The starting design was a nanobody modelled against the strands of a DUF2642 domain-containing protein from Cyanobacteriota.

Target: MSAAQESARHPQLLDRLRHELGPEAQLVSVRQADSQRLRGVAVCAGRILSFVLEAEQNRLRTQPLFEVLEHRRLR

Starting nanobody: QVQLVESGGGSVQPGGSLRLSCVVSGYSISDLIIGWFRQVPGKGLEWVSGIDREDGSTYYADSVKGRFTISQDNAKNTVYLQMNSLKPEDTAMYYCAALREYEEDDKVDIYWGKGTQVTVSS

Modelled complex:
Amino acid sequence: MSAAQESARHPQLLDRLRHELGPEAQLVSVRQADSQRLRGVAVCAGRILSFVLEAEQNRLRTQPLFEVLEHRRLR
Amino acid sequence: QVQLVESGGGSVQPGGSLRLSCVVSGYSISDLIIGWFRQVPGKGLEWVSGIDREDGSTYYADSVKGRFTISQDNAKNTVYLQMNSLKPEDTAMYYCAALREYEEDDKVDIYWGKGTQVTVSS
């Protein structure tokens, strides 16, 4: 199942991601992990994040995988 | 351990073409989400293209649609990015990335290549 096909089955997903991450969020991958969870990857403003949408609870969780910190890339 | 090695970068004139390769070892690309990203020094990372592990469907950022084509060769465990009609704004360091989703939890690991430079100028 492609990301486009998964997004079509969950029309609120992109809106939810953009609300949480910002208007420039894009889906990179999405799949049905099980009957209750969608999972995938999104990018936004130099960040790459994984997400899980728990359908019954309508709860979106995100976890940063990579972030470019402008002018602050120290450590 | 998943390792990625990019190649195929170089200098070309506007309107030219290049083909980038990303050779993956340590894991089958049929089980990974593979994408290309690019970065101009001092600017943010931009997603360019991706290929879905499940059905091989391909995805593109609007800025490259119609000009770039991502593809895979499972026998060589390699992903390609054919870049046609190159423009100066395509100049960047190009990275391939692999995302590994773990089935037992919500963990996702990301693995990066070291990048290959593409320069488009007169």

Numbering is sequential along each chain, rather than by an antibody scheme. All structures were computed, and every effect on binding comes from calculation rather than experiment.

The binder's CDR3 ran alongside target R39, with its acidic residues facing target R31, R37, R39 and R61. Hydrophobic CDR3 residues and framework F37, L45, W47 and W112 covered a surface that included target V28, V41, V43, I48, L65 and F66. CDR2 lay by the target's N-terminus.

## Variant 1: D55E

In CDR2, D55 touched target S2 and hydrogen-bonded to its backbone. Lengthening it to glutamate left predicted affinity about the same. E55 found no lasting partner, while binder D52 and Y59 picked up contacts with target S29, which may have compensated. The starting design remained the current lead.

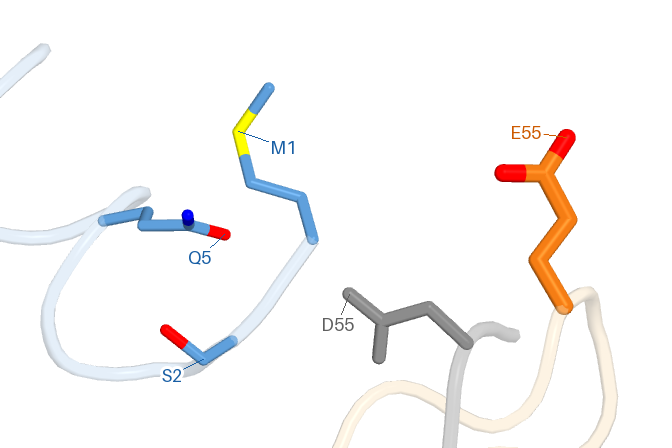
D55E near target M1, S2 and Q5, with the old side chain in gray, the new one in orange and target residues in blue. These views use one predicted model apiece and draw its polar contacts as dashes; a bond that most other predictions lack is treated as absent in the text.

## Variant 2: D105E

The backbone of CDR3 residue D105 hydrogen-bonded to target R39. With glutamate here, the modelled interface deteriorated, and the mutation was dropped. The variant could not be placed reliably, so its contacts offer no explanation.

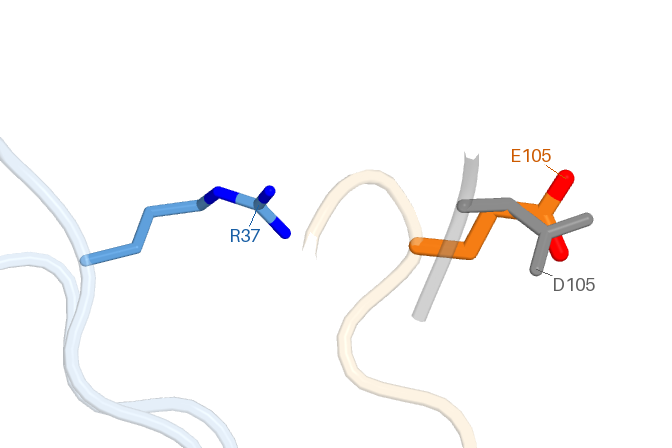
D105E near target R37, with the variant overlaid on the earlier design's pose.

## Variant 3: Y102D+D106E

Both CDR3 residues made backbone hydrogen bonds with target R39, and D106 also formed salt bridges with target R37 and R61 and touched V52. Predicted affinity was lower, and the pair was discarded. No dependable binding arrangement emerged and neither mutation can be singled out, but extra negative charge did not guarantee a gain on this arginine-rich surface.

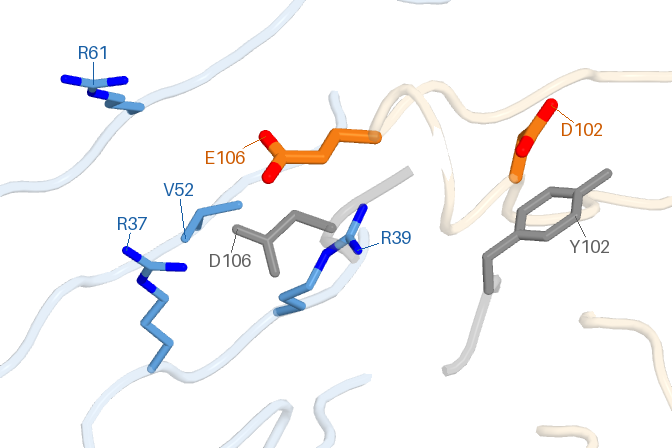
Y102D and D106E with target R37, R39, V52 and R61.

## Variant 4: E54R+V108T

Binder E54, in CDR2, only grazed target M1 and R31, while V108, in CDR3, rested against target S50 and L65. The modelled interface improved, making this the current lead.

T108 kept valine's contacts and added a hydrogen bond to target R39 and a backbone one to Q63. R54 lay against target R31 despite their like charges, and binder R53 lost its own close approach to that arginine. Either mutation could have contributed.

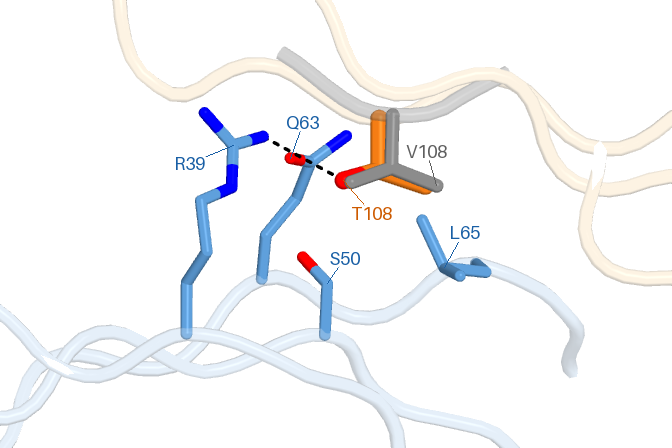
V108T among target R39, S50, Q63 and L65.

## Variant 5: S57A

S57, in CDR2, touched target S2 in the current lead. Removing its hydroxyl made no real difference to predicted affinity. Alanine kept the contact, suggesting that the hydroxyl contributed little, and was not carried forward.

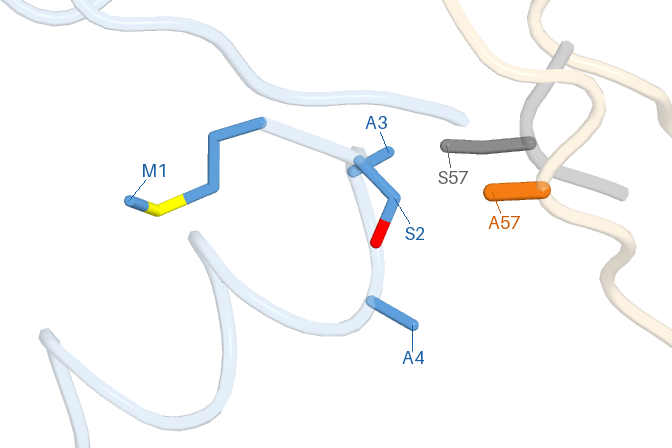
S57A beside target M1, S2, A3 and A4.

## Variant 6: T108V

This mutation restored valine where T108 touched target S50 and L65 and hydrogen-bonded to R39 and Q63. The modelled interface held level, and threonine stayed. Valine lost the hydrogen bonds but kept the packing, so the shape the two residues share probably mattered more than the hydroxyl. V108T therefore could not take sole credit for the earlier gain.

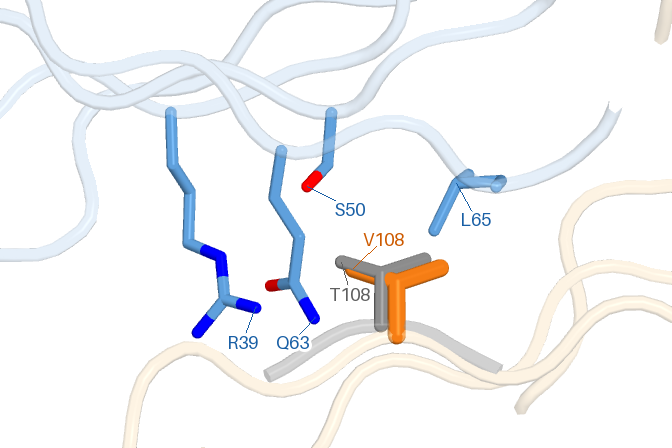
T108V with target R39, S50, Q63 and L65.

## Variant 7: I33R

I33, in CDR1, leaned on target S29. Arginine gave lower predicted affinity and was rejected. It kept that contact and added a hydrogen bond to S29, but brought positive charge close to target R31, while binder I110 lost touch with target I48. Repulsion may have outweighed the new bond, although binder R54 was tolerated near the same arginine.

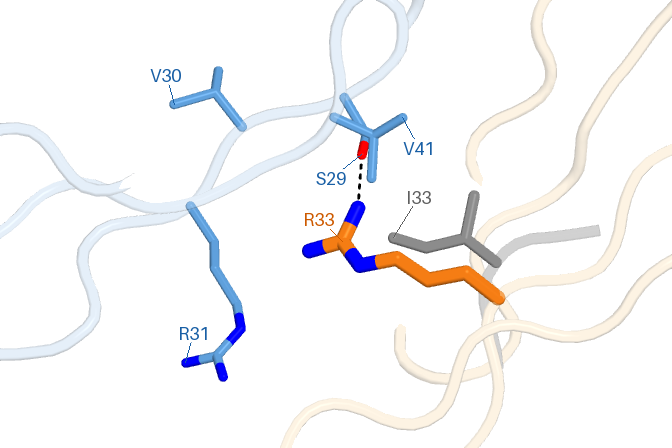
I33R near target S29, V30, R31 and V41.

## Variant 8: T108Q

The longer glutamine replaced T108, which sat among target R39, S50, Q63 and L65. The modelled interface deteriorated, so threonine was retained. Q108 hydrogen-bonded to S50 and touched L65, but the bonds to R39 and Q63 disappeared. Binder E101 and Y102 also lost contacts with target R39, suggesting that the extra length unsettled the loop.

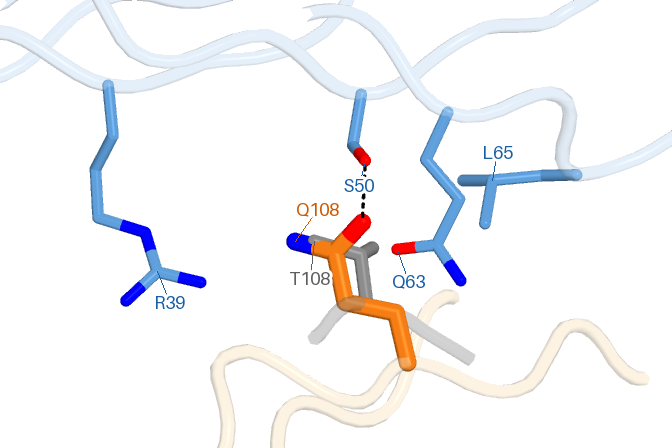
T108Q with target R39, S50, Q63 and L65.

## Variant 9: S57M

Methionine offered a longer, hydrophobic side chain where S57 met target S2. Predicted affinity hardly moved, and the current lead stood. M57 reached target M1 as well as S2, but contact with a probably mobile chain end seemed to be worth little.

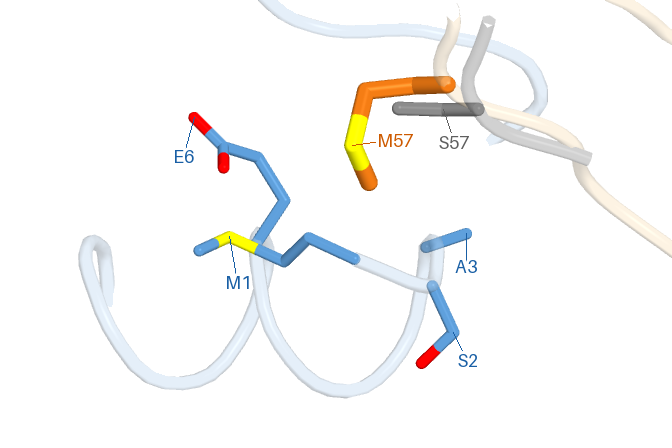
S57M beside target M1, S2, A3 and E6.

## Variant 10: S57A+T108L

Alanine replaced the serine touching target S2, and leucine replaced the threonine lying against target S50 and L65. Predicted affinity was far lower, and neither was kept. The complex was too uncertain for contacts to be read. Because S57A alone had been neutral, leucine was the likelier cause, perhaps being too bulky for position 108.

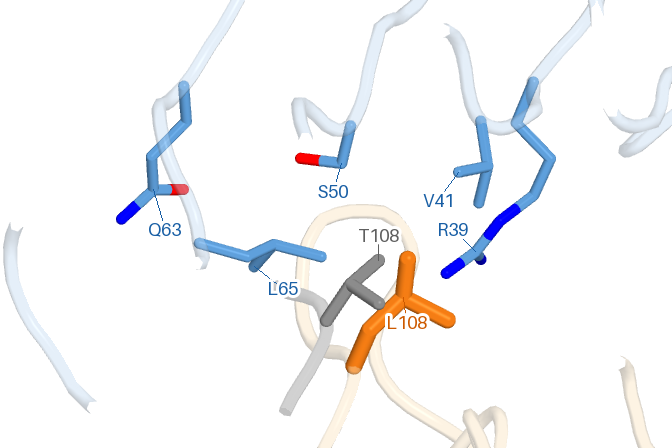
T108L with target R39, V41, S50, Q63 and L65.

## Variant 11: E101Y+I110W

In CDR3, E101 formed salt bridges with target R31 and R39, and I110 nestled against target I48 and L65. With both made aromatic, the modelled interface deteriorated sharply, and the pair was dropped. The model settled on no trustworthy placement. Tryptophan may have crowded the hydrophobic patch, but its effect could not be separated from tyrosine's.

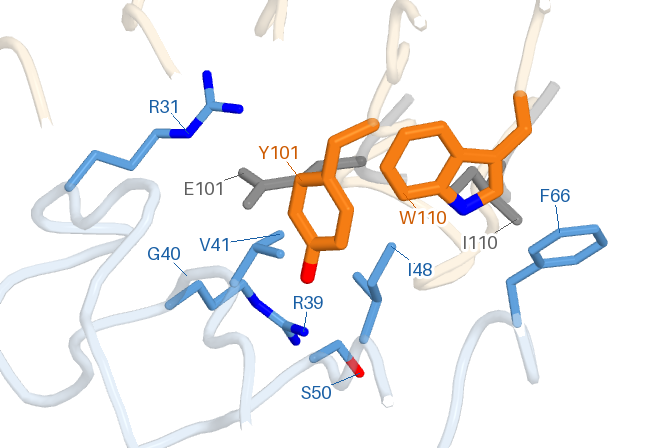
E101Y and I110W with target R31, R39, G40, V41, I48, S50 and F66.

## Variant 12: K107R

K107, in CDR3, hydrogen-bonded to target R39 through its backbone. Predicted affinity was essentially unchanged with arginine, so lysine stayed. R107 made the same bond, as expected of a main-chain contact. Nearby, binder D105 regained a backbone bond to R39 while D106 lost a salt bridge to it.

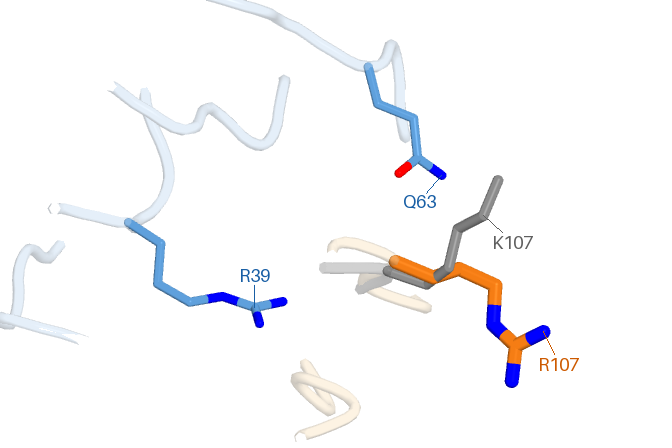
K107R near target R39 and Q63.

## Variant 13: E101T

Threonine shortened and neutralized E101, which lay along target R39 and paired with both it and R31. Predicted affinity fell, and the mutation was set aside. T101 scarcely reached either arginine, and binder K107 and T108 lost their hydrogen bonds to R39. The short side chain probably gave up the salt bridges without supplying anything in their place.

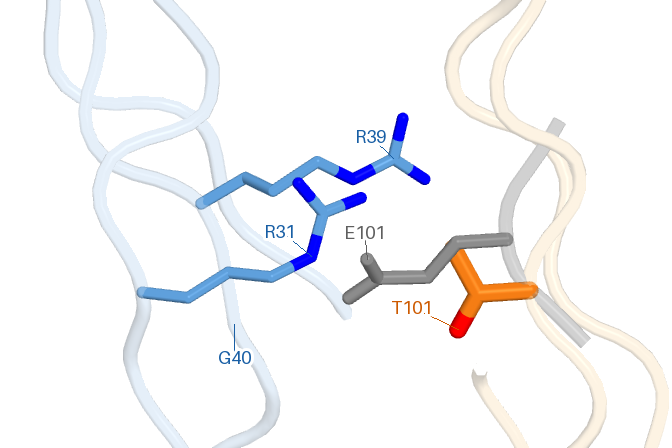
E101T facing target R31, R39 and G40.

## Variant 14: L99F

L99, near the base of CDR3, touched target V41. Phenylalanine raised predicted affinity, and this variant became the current lead. The ring kept V41 and extended to target I48 and L65, while binder F37 regained contact with target V43. The larger side chain probably filled hydrophobic space that leucine had left open.

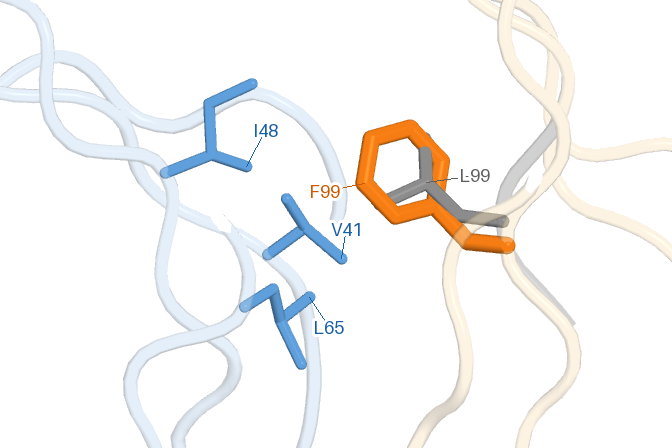
L99F against target V41, I48 and L65.

## Variant 15: R54E+Y59W

In CDR2, R54 lay against target R31, and Y59 spanned target S2, A3, E6, V28 and S29. The modelled interface was neither better nor worse, and the pair was not adopted.

Binder E54 still touched R31 and hydrogen-bonded to the backbone of target Q32, whereas W59 retained only A3 and E6. A gain at one position may have offset a loss at the other, or both may have been neutral.

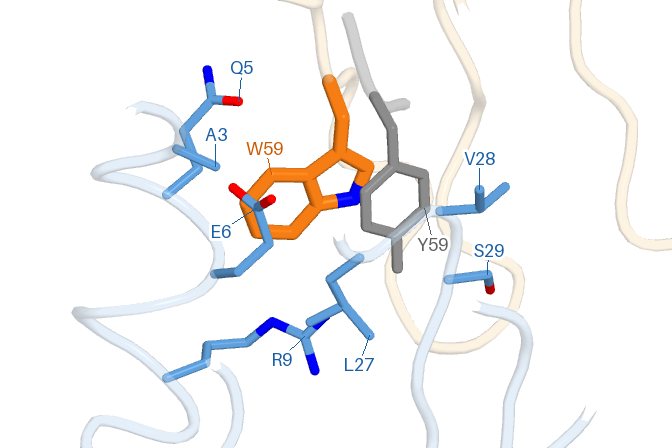
Y59W near target A3, Q5, E6, R9, L27, V28 and S29.

## Variant 16: E101F

Phenylalanine replaced E101, the salt-bridge partner of target R31 and R39. The modelled interface improved, and F101 joined the current lead.

The ring lay across target R31, R39, G40 and V41. Binder D52 took up a salt bridge with R31 and binder D31 a backbone hydrogen bond to it, while binder E103 and D106 lost salt bridges to R31 and R39, respectively. Arginines offer flat, positive surfaces that suit aromatic rings, and this broad packing plausibly supplied what threonine could not. The result also cast more suspicion on I110W in variant 11, although tyrosine was never tested alone.

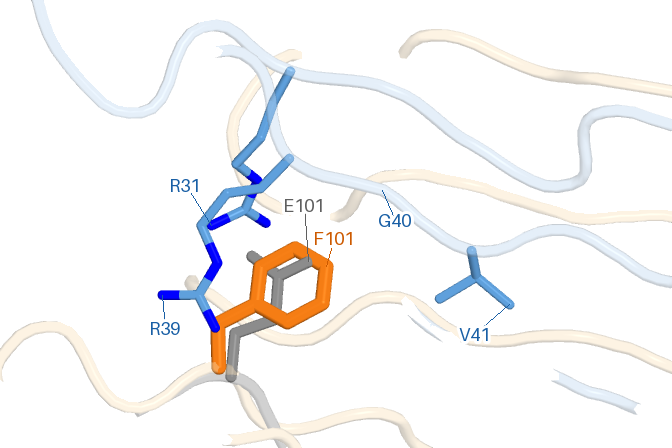
E101F against target R31, R39, G40 and V41.

## Variant 17: T108S

T108 now hydrogen-bonded to target S50, lay against S50 and L65, and bonded through its backbone to Q63. Removing its methyl group lowered predicted affinity, so the current lead was kept. Serine preserved both hydrogen bonds and added one to target R39, but lost the packing against S50. As with valine, the result suggested that filling this site mattered more than hydrogen bonding.

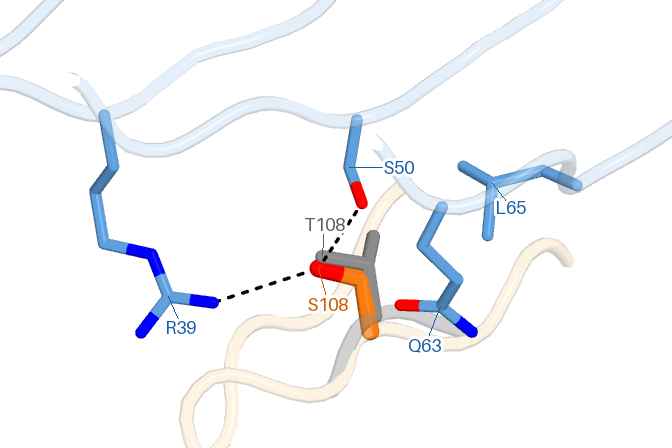
T108S with target R39, S50, Q63 and L65.

## Variant 18: T108I

Isoleucine kept the branching of T108 but added bulk and removed the hydroxyl at its contact with target S50 and L65. Predicted affinity was much lower, and the mutation was rejected.

I108 reached target V41 as well, but the binder shifted. Binder L45 lost target V68, and binder Y59 and D106 lost hydrogen bonds to target V30 and R39, respectively. Since valine had been tolerated in an earlier lead, size was a likelier cause than hydrophobicity.

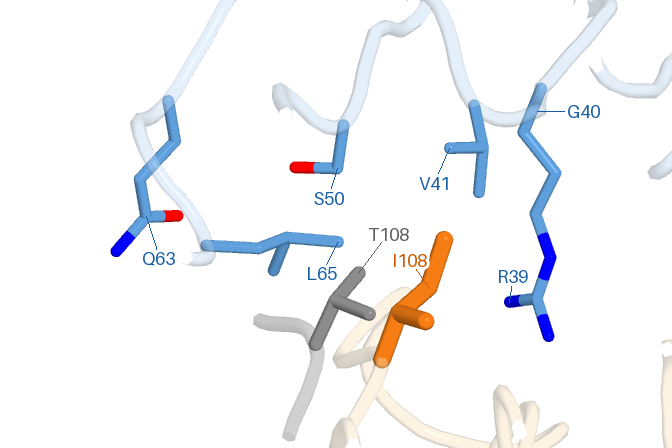
T108I with target R39, G40, V41, S50, Q63 and L65.

## What the predictions favor

The best design was variant 16, carrying E54R+L99F+E101F+V108T. Its predicted affinity was far higher than the starting design's, and its interface was modelled with moderate confidence.

Final nanobody: QVQLVESGGGSVQPGGSLRLSCVVSGYSISDLIIGWFRQVPGKGLEWVSGIDRRDGSTYYADSVKGRFTISQDNAKNTVYLQMNSLKPEDTAMYYCAAFRFYEEDDKTDIYWGKGTQVTVSS

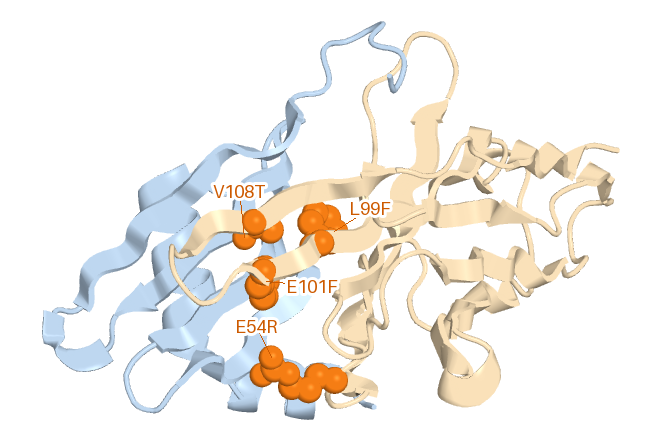
The final complex, with the target in pale blue, the binder in pale orange and side chains that differ from the start as orange spheres.

The predictions favored phenylalanine at two CDR3 positions: F99 over target V41, I48 and L65, and F101 across target R31, R39, G40 and V41. Binder position 108, beside target S50 and L65, called for a small branched side chain, threonine or valine. Serine appeared too small, and glutamine, isoleucine and probably leucine too large.

The rest of the modelled interface relied on backbone hydrogen bonds from binder Y102, D106 and K107 to target R39, and on salt bridges from D106 to target R37 and R61 and from D52 to target R31. Binder I110 and framework F37, L45, W47 and W112 covered the hydrophobic surface around target V43, I48 and F66, though none was mutated alone.

The mutations tried at binder positions 55, 57 and 107 brought no predicted gain, and the best charge at 54 remained unresolved. The predictions argued against I33R, E101T, D105E and the pairs Y102D+D106E and E101Y+I110W. Overall, they favored side chains sized to fit the target's strand surface over additional charges or hydrogen bonds.